# Nanobody swaps against a carp cystatin domain-containing protein

The target is a cystatin domain-containing protein from Cyprinus carpio.

Target sequence: MIMSRRRRSSSSAQLERQPLLLLLVNLRISRTMGGSNSSTAVMSDWSPVKPVTPEVKRMCLEMKSQVEESAGVNFAVYIPVDFISTNECGINYTYVIKVDVGGETCVHVKIFQAAGGERNVQDTRYPKSNSDPLFPF

Starting nanobody, numbered sequentially along the chain: QVQLQESGGGLVQPGGSLRLSCAASGDISSIRQVGWYRQSPGKQRELVATIYDDGNIQHVYSVKGRFTISRENAKNAWYLQMNSLKPEDTGVYYCHADSPGRKSSWGQGTQVTVSS

Co-folded model of the target and the binder:
């Protein structure tokens, strides 16, 4: 549980990112749960690859414009197919989703969902082939 | 293109150690992330550990404290040090390299067998 961090203001001249979200990304810092982490890396526990659920598919479809912005491409075909996910103590989910964009080509999309329900596209990998396995990035 | 070659697998007793190596050739400067994956019998290939080009590292919980991924820039090589091996660690271990805007590269795999 727990990325601890807070928000950013929208006072920047850059209008592309709504400021509420600029400080939210600081929730990605690794954390200690009462043990020593002096020798550690960022720990994660990713699910097996699964077909998208209706919820994951809807989320991915709703965020298409952010995915296109991140990838630098507009997609005429955009079909979420598979995903992996991780979380912190049942909250603050991260999803990596394979999206078929036609022509034997995919975009892999990383979406963060905070405990309060806010979502953002954090990164994409494009182009990928249909045969490229989904992996945590 | 990036080509990957794994080595260092073998047969080891429980509690033993192995060090896997992944040597890369080709367009190495494009690599943004390297990961070690394993495929146990009857299971999907699963991430064990990964290292990003900024030096961040992730391990899965099942290997925490036992396995360590590292990089040696001078040799264009990545390593997986595996200590305190258990029969459950048996499987084929694969090295994977990802470059944004390029297809993934996989090695051919190296067998690790932990048996008493």
């Amino acid at each position: 549980m727990i990325m601890s961090r807070r928000r950013r203001s929208s006072s920047s001249a850059q209008l592309e990112r709504q400021p509420l979200l600029l400080l939210l990304v600081n929730l990605r810092i690794s954390r200690t749960m009462g043990g020593s982490n002096s020798s550690t890396a960022v720990m994660s526990d990713w699910s097996p690859v699964k077909p998208v659920t209706p919820e994951v598919k809807r989320m991915c479809l709703e965020m298409k414009s952010q995915v296109e912005e991140s990838a630098g491409v507009n997609f005429a075909v955009y079909i979420p197919v598979d995903f992996i996910s991780t979380n912190e103590c049942g909250i603050n989910y991260t999803y990596v989703i394979k999206v078929d964009v036609g022509g034997e080509t995919c975009v892999h999309v990383k979406i963060f969902q905070a405990a309060g329900g806010e979502r953002n596209v954090q990164d994409t990998r494009y182009p990928k082939s249909n045969s490229d396995p989904l992996f945590p990035f | 293109q990036v080509q990957l070659q794994e080595s260092g697998g073998g047969l080891v007793q429980p509690g033993g150690s192995l060090r896997l190596s992944c040597a890369a050739s080709g367009d190495i400067s494009s690599i943004r992330q390297v990961g070690w994956y394993r495929q146990s019998p009857g299971k999907q290939r699963e991430l064990v550990a990964t290292i990003y080009d900024d030096g961040n590292i992730q391990h899965v919980y099942s290997v925490k404290g036992r396995f360590t991924i590292s990089r040696e820039n001078a040799k264009n090589a990545w390593y997986l040090q595996m200590n305190s091996l258990k029969p459950e660690d048996t499987g084929v271990y694969y090295c994977h390299a990802d470059s944004p805007g390029r297809k993934s590269s996989w090695g051919q795999g190296t067998q690790v067998t932990v048996s008493s």

All structures and outcomes here are computed rather than measured, so read each effect on binding as a prediction.

## Mutant 1

Problem. Binder Gln58 grazes target Val42 and Trp46, and binder Ser104 hydrogen-bonds to target Lys128. Should Q58Y/S104R bind better or worse than the parent sequence, the best design so far?

Solution. Far worse, by prediction, so the parent stays. No reliable pose emerges. Arginine may sit poorly beside the target's positive Lys128.

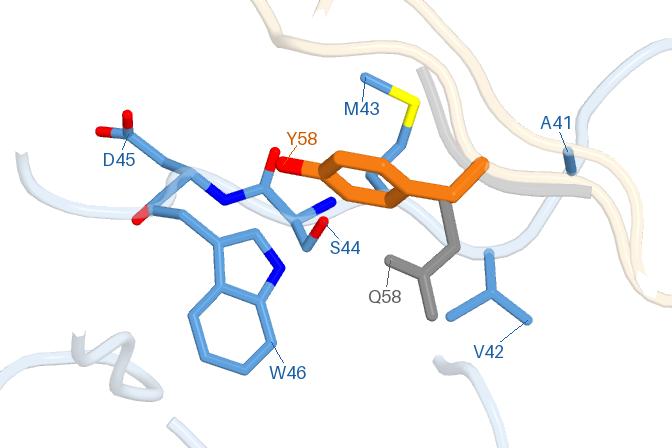
Q58Y near target Val42 and Trp46, with the old side chain gray, the new one orange and target residues blue. In every panel, a dashed line is a polar contact in that particular model; a bond that most other predictions lack is treated as absent in the text.

## Mutant 2

Problem. Binder His59 rests against target Met43, and the backbone of binder Arg102 hydrogen-bonds to target Lys128. Does H59N/R102F raise, lower or preserve binding?

Solution. It lowers predicted binding, and neither swap is kept. The binder's placement becomes uncertain. The smaller asparagine may cover target Met43 less well.

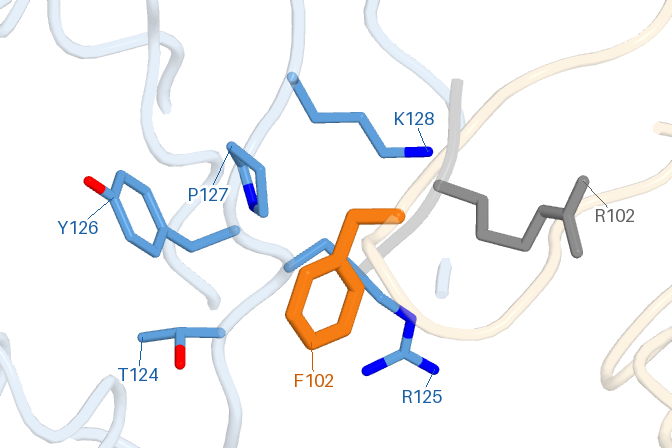
R102F beside target Tyr126, Pro127 and Lys128.

## Mutant 3

Problem. Binder Asp53, in CDR2, has no lasting target contact, while Lys103, in CDR3, leans on target Ser129. Rate D53T/K103P as positive, negative or null for affinity.

Solution. Strongly positive, by prediction, and both swaps join the parent sequence. The pose shifts: Pro103 meets target Pro127, while Thr53 still lacks a partner. Binder Ser104 and Trp106 gain hydrogen bonds to target Asp132, and binder Arg102 loses its backbone bond. Proline may stiffen CDR3 in a useful shape, though either swap could be responsible.

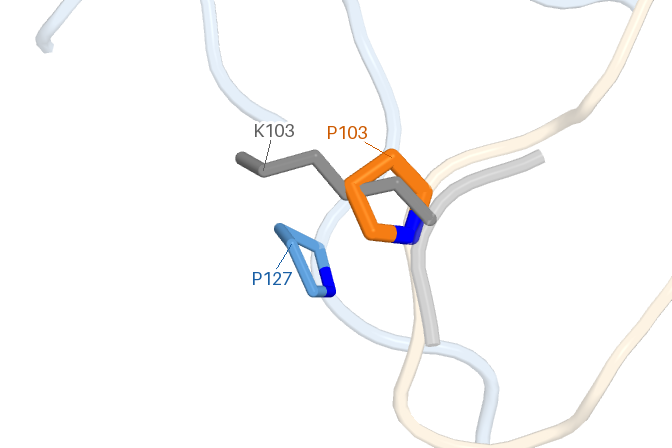
K103P beside target Pro127.

## Mutant 4

Problem. Binder Gln33, in CDR1, lies against target Phe135 and Phe137 and hydrogen-bonds to the backbone of target Pro136. Binder Ser99 has no stable target partner. Is Q33I/S99I worse at binding than the parent sequence?

Solution. No, it is predicted to be better, and both swaps carry forward. In a different pose, Ile33 touches both phenylalanines without the hydrogen bond, and Ile99 makes no lasting contact. A nonpolar side chain plausibly suits this aromatic patch, but Ile99 could help indirectly.

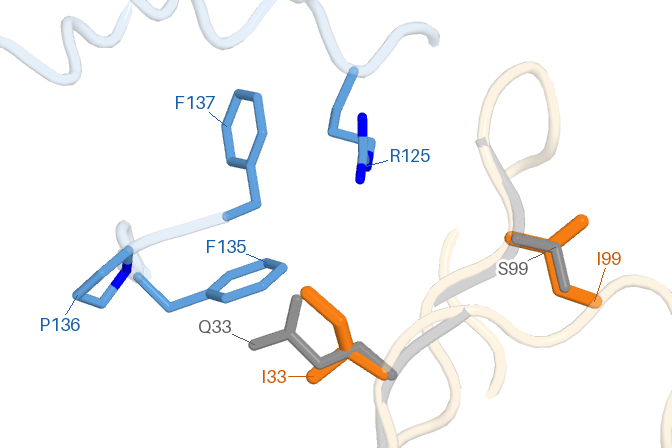
Q33I and S99I with target Arg125, Phe135, Pro136 and Phe137.

## Mutant 5

Problem. Binder Gln58 now brushes target Ser39, Ala41 and Val42, and binder Ser104 hydrogen-bonds to target Lys128 and Asp132. Determine whether Q58E/S104G retains, exceeds or falls short of the parent's binding.

Solution. Predicted binding falls short, so the parent stands. In a changed pose, Glu58 skims target Ser39 and Thr40, and Gly104 bonds to target Asp132 through its backbone. Losing the serine hydroxyl and the Lys128 bond may explain the drop.

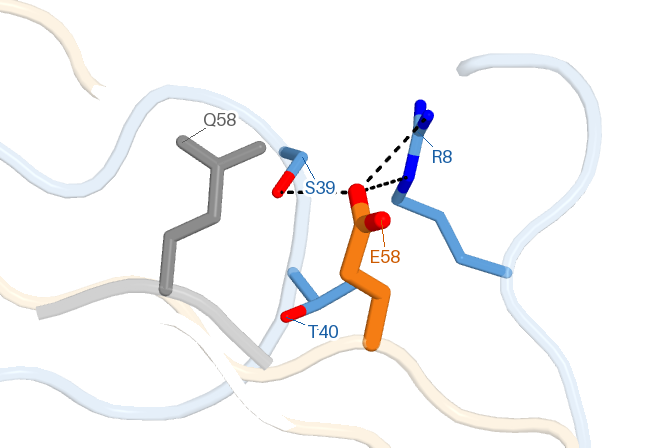
Q58E near target Arg8, Ser39 and Thr40.

## Mutant 6

Problem. Binder Ile51 has no regular target contact. Binder Asp98 forms a salt bridge with target Arg125 and touches target Phe135. Before ordering I51Y/D98W, should I expect better or worse binding?

Solution. Far worse; predicted binding drops sharply, and both swaps are discarded. No convincing pose is found. Tryptophan cannot make the salt bridge, a likely cost.

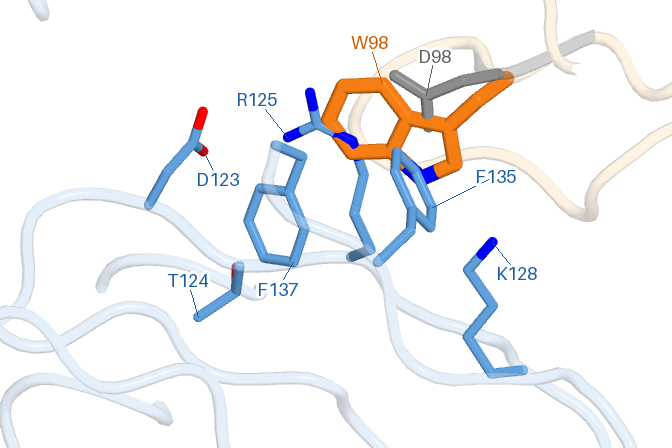
D98W among target Arg125, Lys128 and Phe135.

## Mutant 7

Problem. Binder Thr50 has no consistent target partner, and binder Arg102 only grazes target Tyr126 and Pro127. Consider T50R/R102V: does it raise, lower or preserve binding?

Solution. It greatly lowers computed binding, and the parent remains. The pose is unresolved, and the sparse original contacts do not explain the loss.

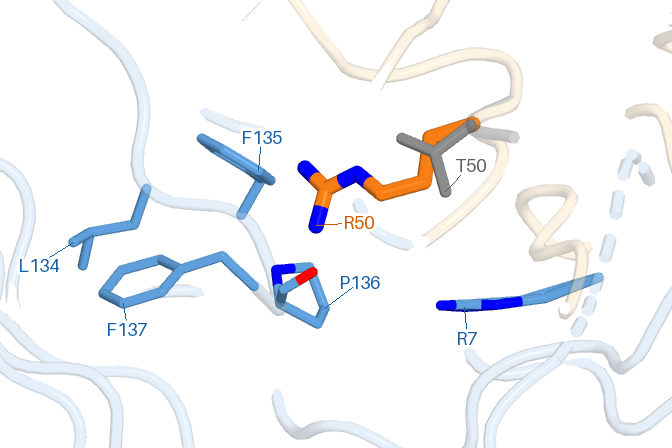
T50R near target Arg7, Phe135 and Phe137.

## Mutant 8

Problem. Binder Ile57 presses against target Arg6, and binder Pro100 against target Arg125. Rate I57R/P100D as positive, negative or null for affinity.

Solution. Strongly negative, by prediction, so neither swap stays. There is no dependable pose. Although aspartate could in principle pair with Arg125, these positions may need nonpolar surfaces to lie along the target arginines.

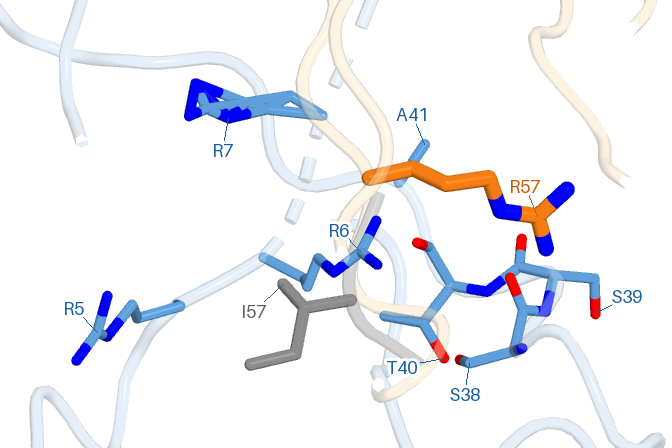
I57R near target Arg5, Arg6 and Arg7.

## Mutant 9

Problem. Binder Gln58 lightly touches the target loop around Ala41, while binder Ser104 bonds to target Lys128 and Asp132. Is Q58T/S104H worse at binding than the parent sequence?

Solution. Yes, far worse as modelled, and it is set aside. Its placement is unclear. Histidine may be too large to reproduce serine's hydrogen bonds.

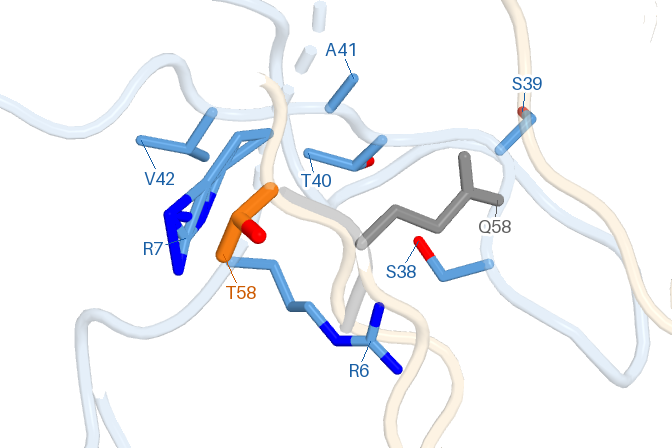
Q58T near target Ser39, Ala41 and Val42.

## Mutant 10

Problem. Binder Asp98 pairs with target Arg125, and binder Gly101 skims target Tyr126 and Pro127. Determine whether D98E/G101A retains, exceeds or falls short of the parent's binding.

Solution. It is predicted to fall far short, leaving the parent in place. No trustworthy pose results. Glutamate keeps the charge, so perhaps its extra length misplaces the salt bridge, or the loop needs glycine's flexibility.

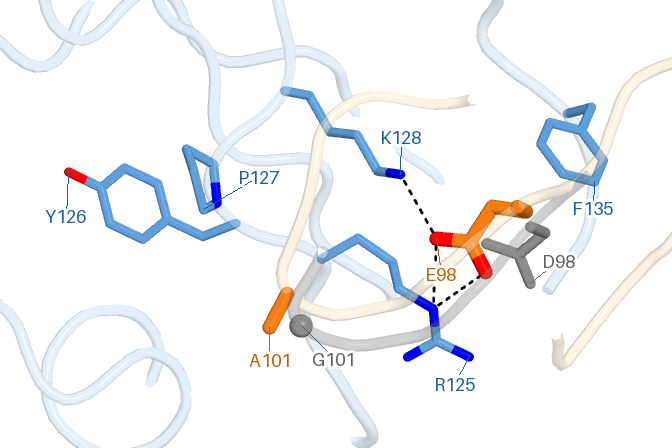
D98E and G101A with target Arg125, Tyr126 and Pro127.

## Mutant 11

Problem. In CDR2, Ile51 lacks a steady partner and Ile57 rests on target Arg6. If I order I51L/I57T, should it bind better or worse than the parent sequence?

Solution. Far worse, according to the prediction, and both isoleucines stay. The binder sits differently, with neither new residue in lasting contact. Lost packing against target Arg6 may contribute, or Leu51 may reshape the loop.

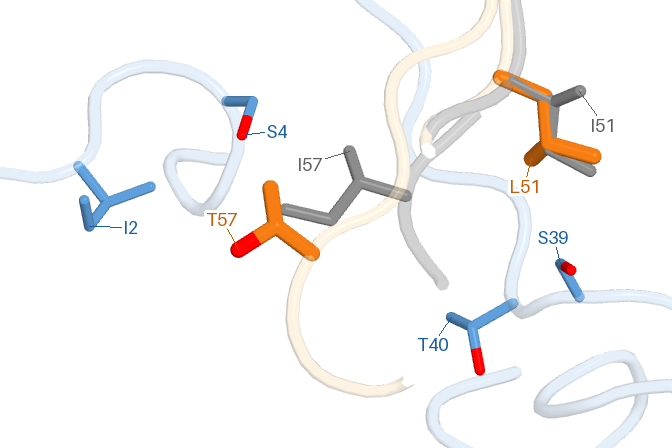
I57T and I51L with target Ile2, Ser4, Ser39 and Thr40.

## Mutant 12

Problem. Binder Ile57 contacts target Arg6, and binder Asp98 contacts target Arg125 and Phe135. Does I57E/D98L raise, lower or preserve binding?

Solution. It sharply lowers predicted binding and is dropped. In another pose, binder Glu57 forms a salt bridge with target Lys57, and binder Leu98 meets target Val81 and Asp100. These contacts apparently fail to replace the old ones.

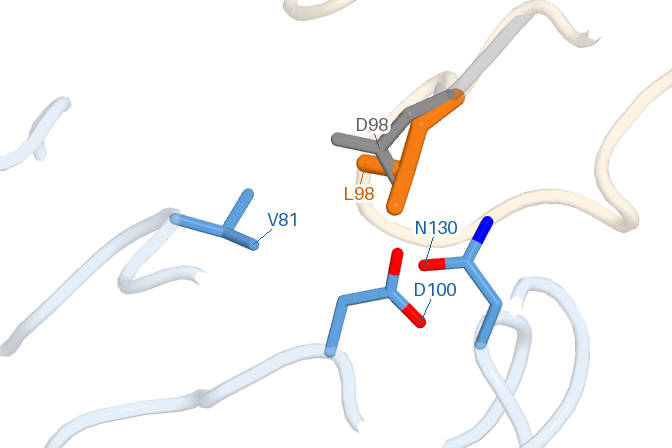
D98L with target Val81, Asp100 and Asn130.

## Mutant 13

Problem. Binder Ile33 sits against target Phe135 and Phe137, and binder Ser104 bonds to target Lys128 and Asp132. Rate I33F/S104K as positive, negative or null for affinity.

Solution. Strongly negative, as computed, so the parent is unchanged. The pose is uncertain. Phenylalanine may crowd the aromatic patch, or lysine may be too long for serine's site.

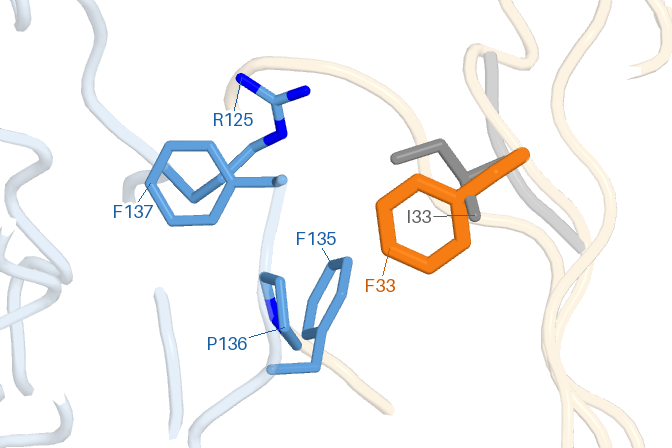
I33F beside target Phe135, Pro136 and Phe137.

## Mutant 14

Problem. Binder Pro100 leans on target Arg125, and binder Ser104 links target Lys128 and Asp132. Is P100A/S104T worse at binding than the parent sequence?

Solution. Yes, predicted binding is far worse, and neither swap is adopted. No clear pose emerges. Alanine may loosen the loop, or threonine's added methyl may misalign its hydroxyl.

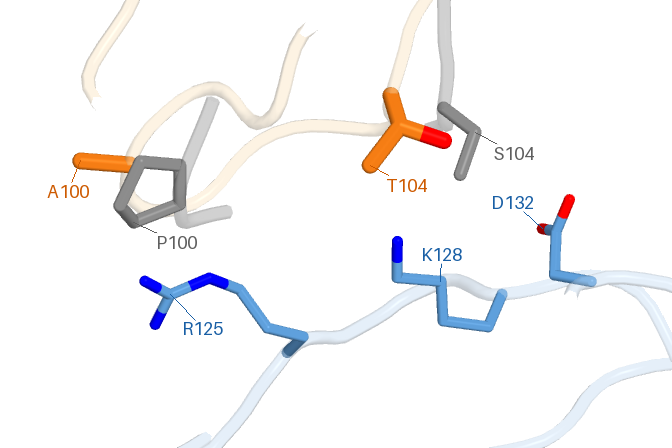
S104T and P100A with target Arg125, Lys128 and Asp132.

## Mutant 15

Problem. Binder Asp98 and Pro100 both engage target Arg125. Determine whether D98L/P100F retains, exceeds or falls short of the parent's binding.

Solution. Modelled binding falls short, and the parent is kept. The binder relocates, with Leu98 on target Asp100 and Phe100 on target Val49. Added hydrophobic surface seems not to compensate for releasing Arg125.

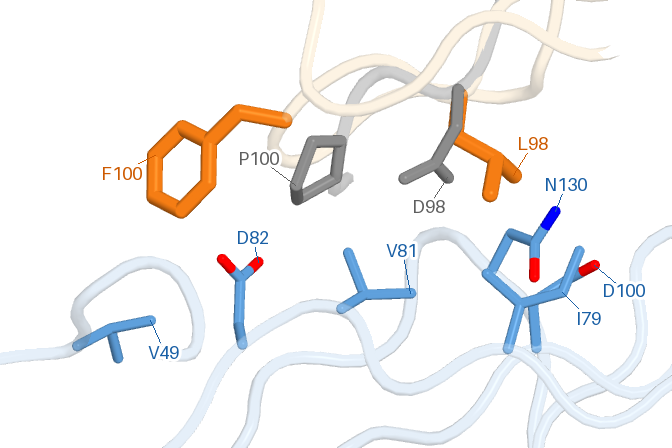
D98L and P100F with target Val49, Val81 and Asp100.

## Mutant 16

Problem. Binder Asp98 supplies the salt bridge to target Arg125, with binder Pro100 packed alongside. I'm deciding whether to order D98V/P100W: should it bind better or worse?

Solution. Far worse, by prediction, so the parent stands. The binder cannot be placed reliably, plausibly because both the charge pair and proline's rigidity are gone.

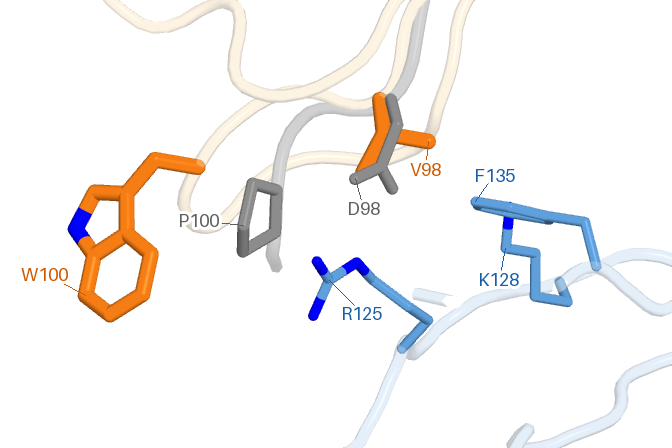
D98V and P100W with target Arg125, Lys128 and Phe135.

## What this target wants

The best design carries Q33I, D53T, S99I and K103P. It is predicted to bind far better than the start, with moderate confidence in the modelled interface.

Final sequence: QVQLQESGGGLVQPGGSLRLSCAASGDISSIRIVGWYRQSPGKQRELVATIYTDGNIQHVYSVKGRFTISRENAKNAWYLQMNSLKPEDTGVYYCHADIPGRPSSWGQGTQVTVSS

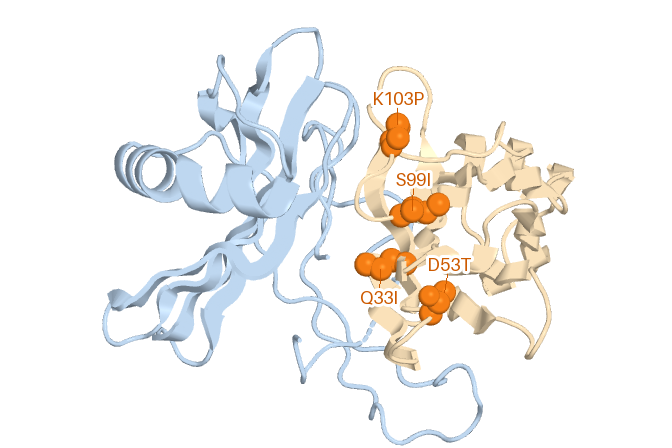
The final complex, with the target pale blue, the binder pale orange and the swapped side chains as orange spheres.

The predictions favor a CDR3 fitted to the target's C-terminal stretch. That means a short acid at binder position 98 and proline at 100 against target Arg125, proline at 103 against target Pro127, and serine at 104 bonding to target Lys128 and Asp132. They also favor aliphatic side chains, with binder Ile33 on target Phe135 and Phe137 and binder Ile57 on target Arg6. Binder Tyr37, Tyr61, His96 and Trp106 add ring packing around target Pro133, Phe135 and Pro136.

The predictions disfavor replacing binder Asp98, Pro100 or Ser104, even conservatively, and making position 57 polar or charged. Because every mutant pairs two swaps, these single-position preferences remain inferences.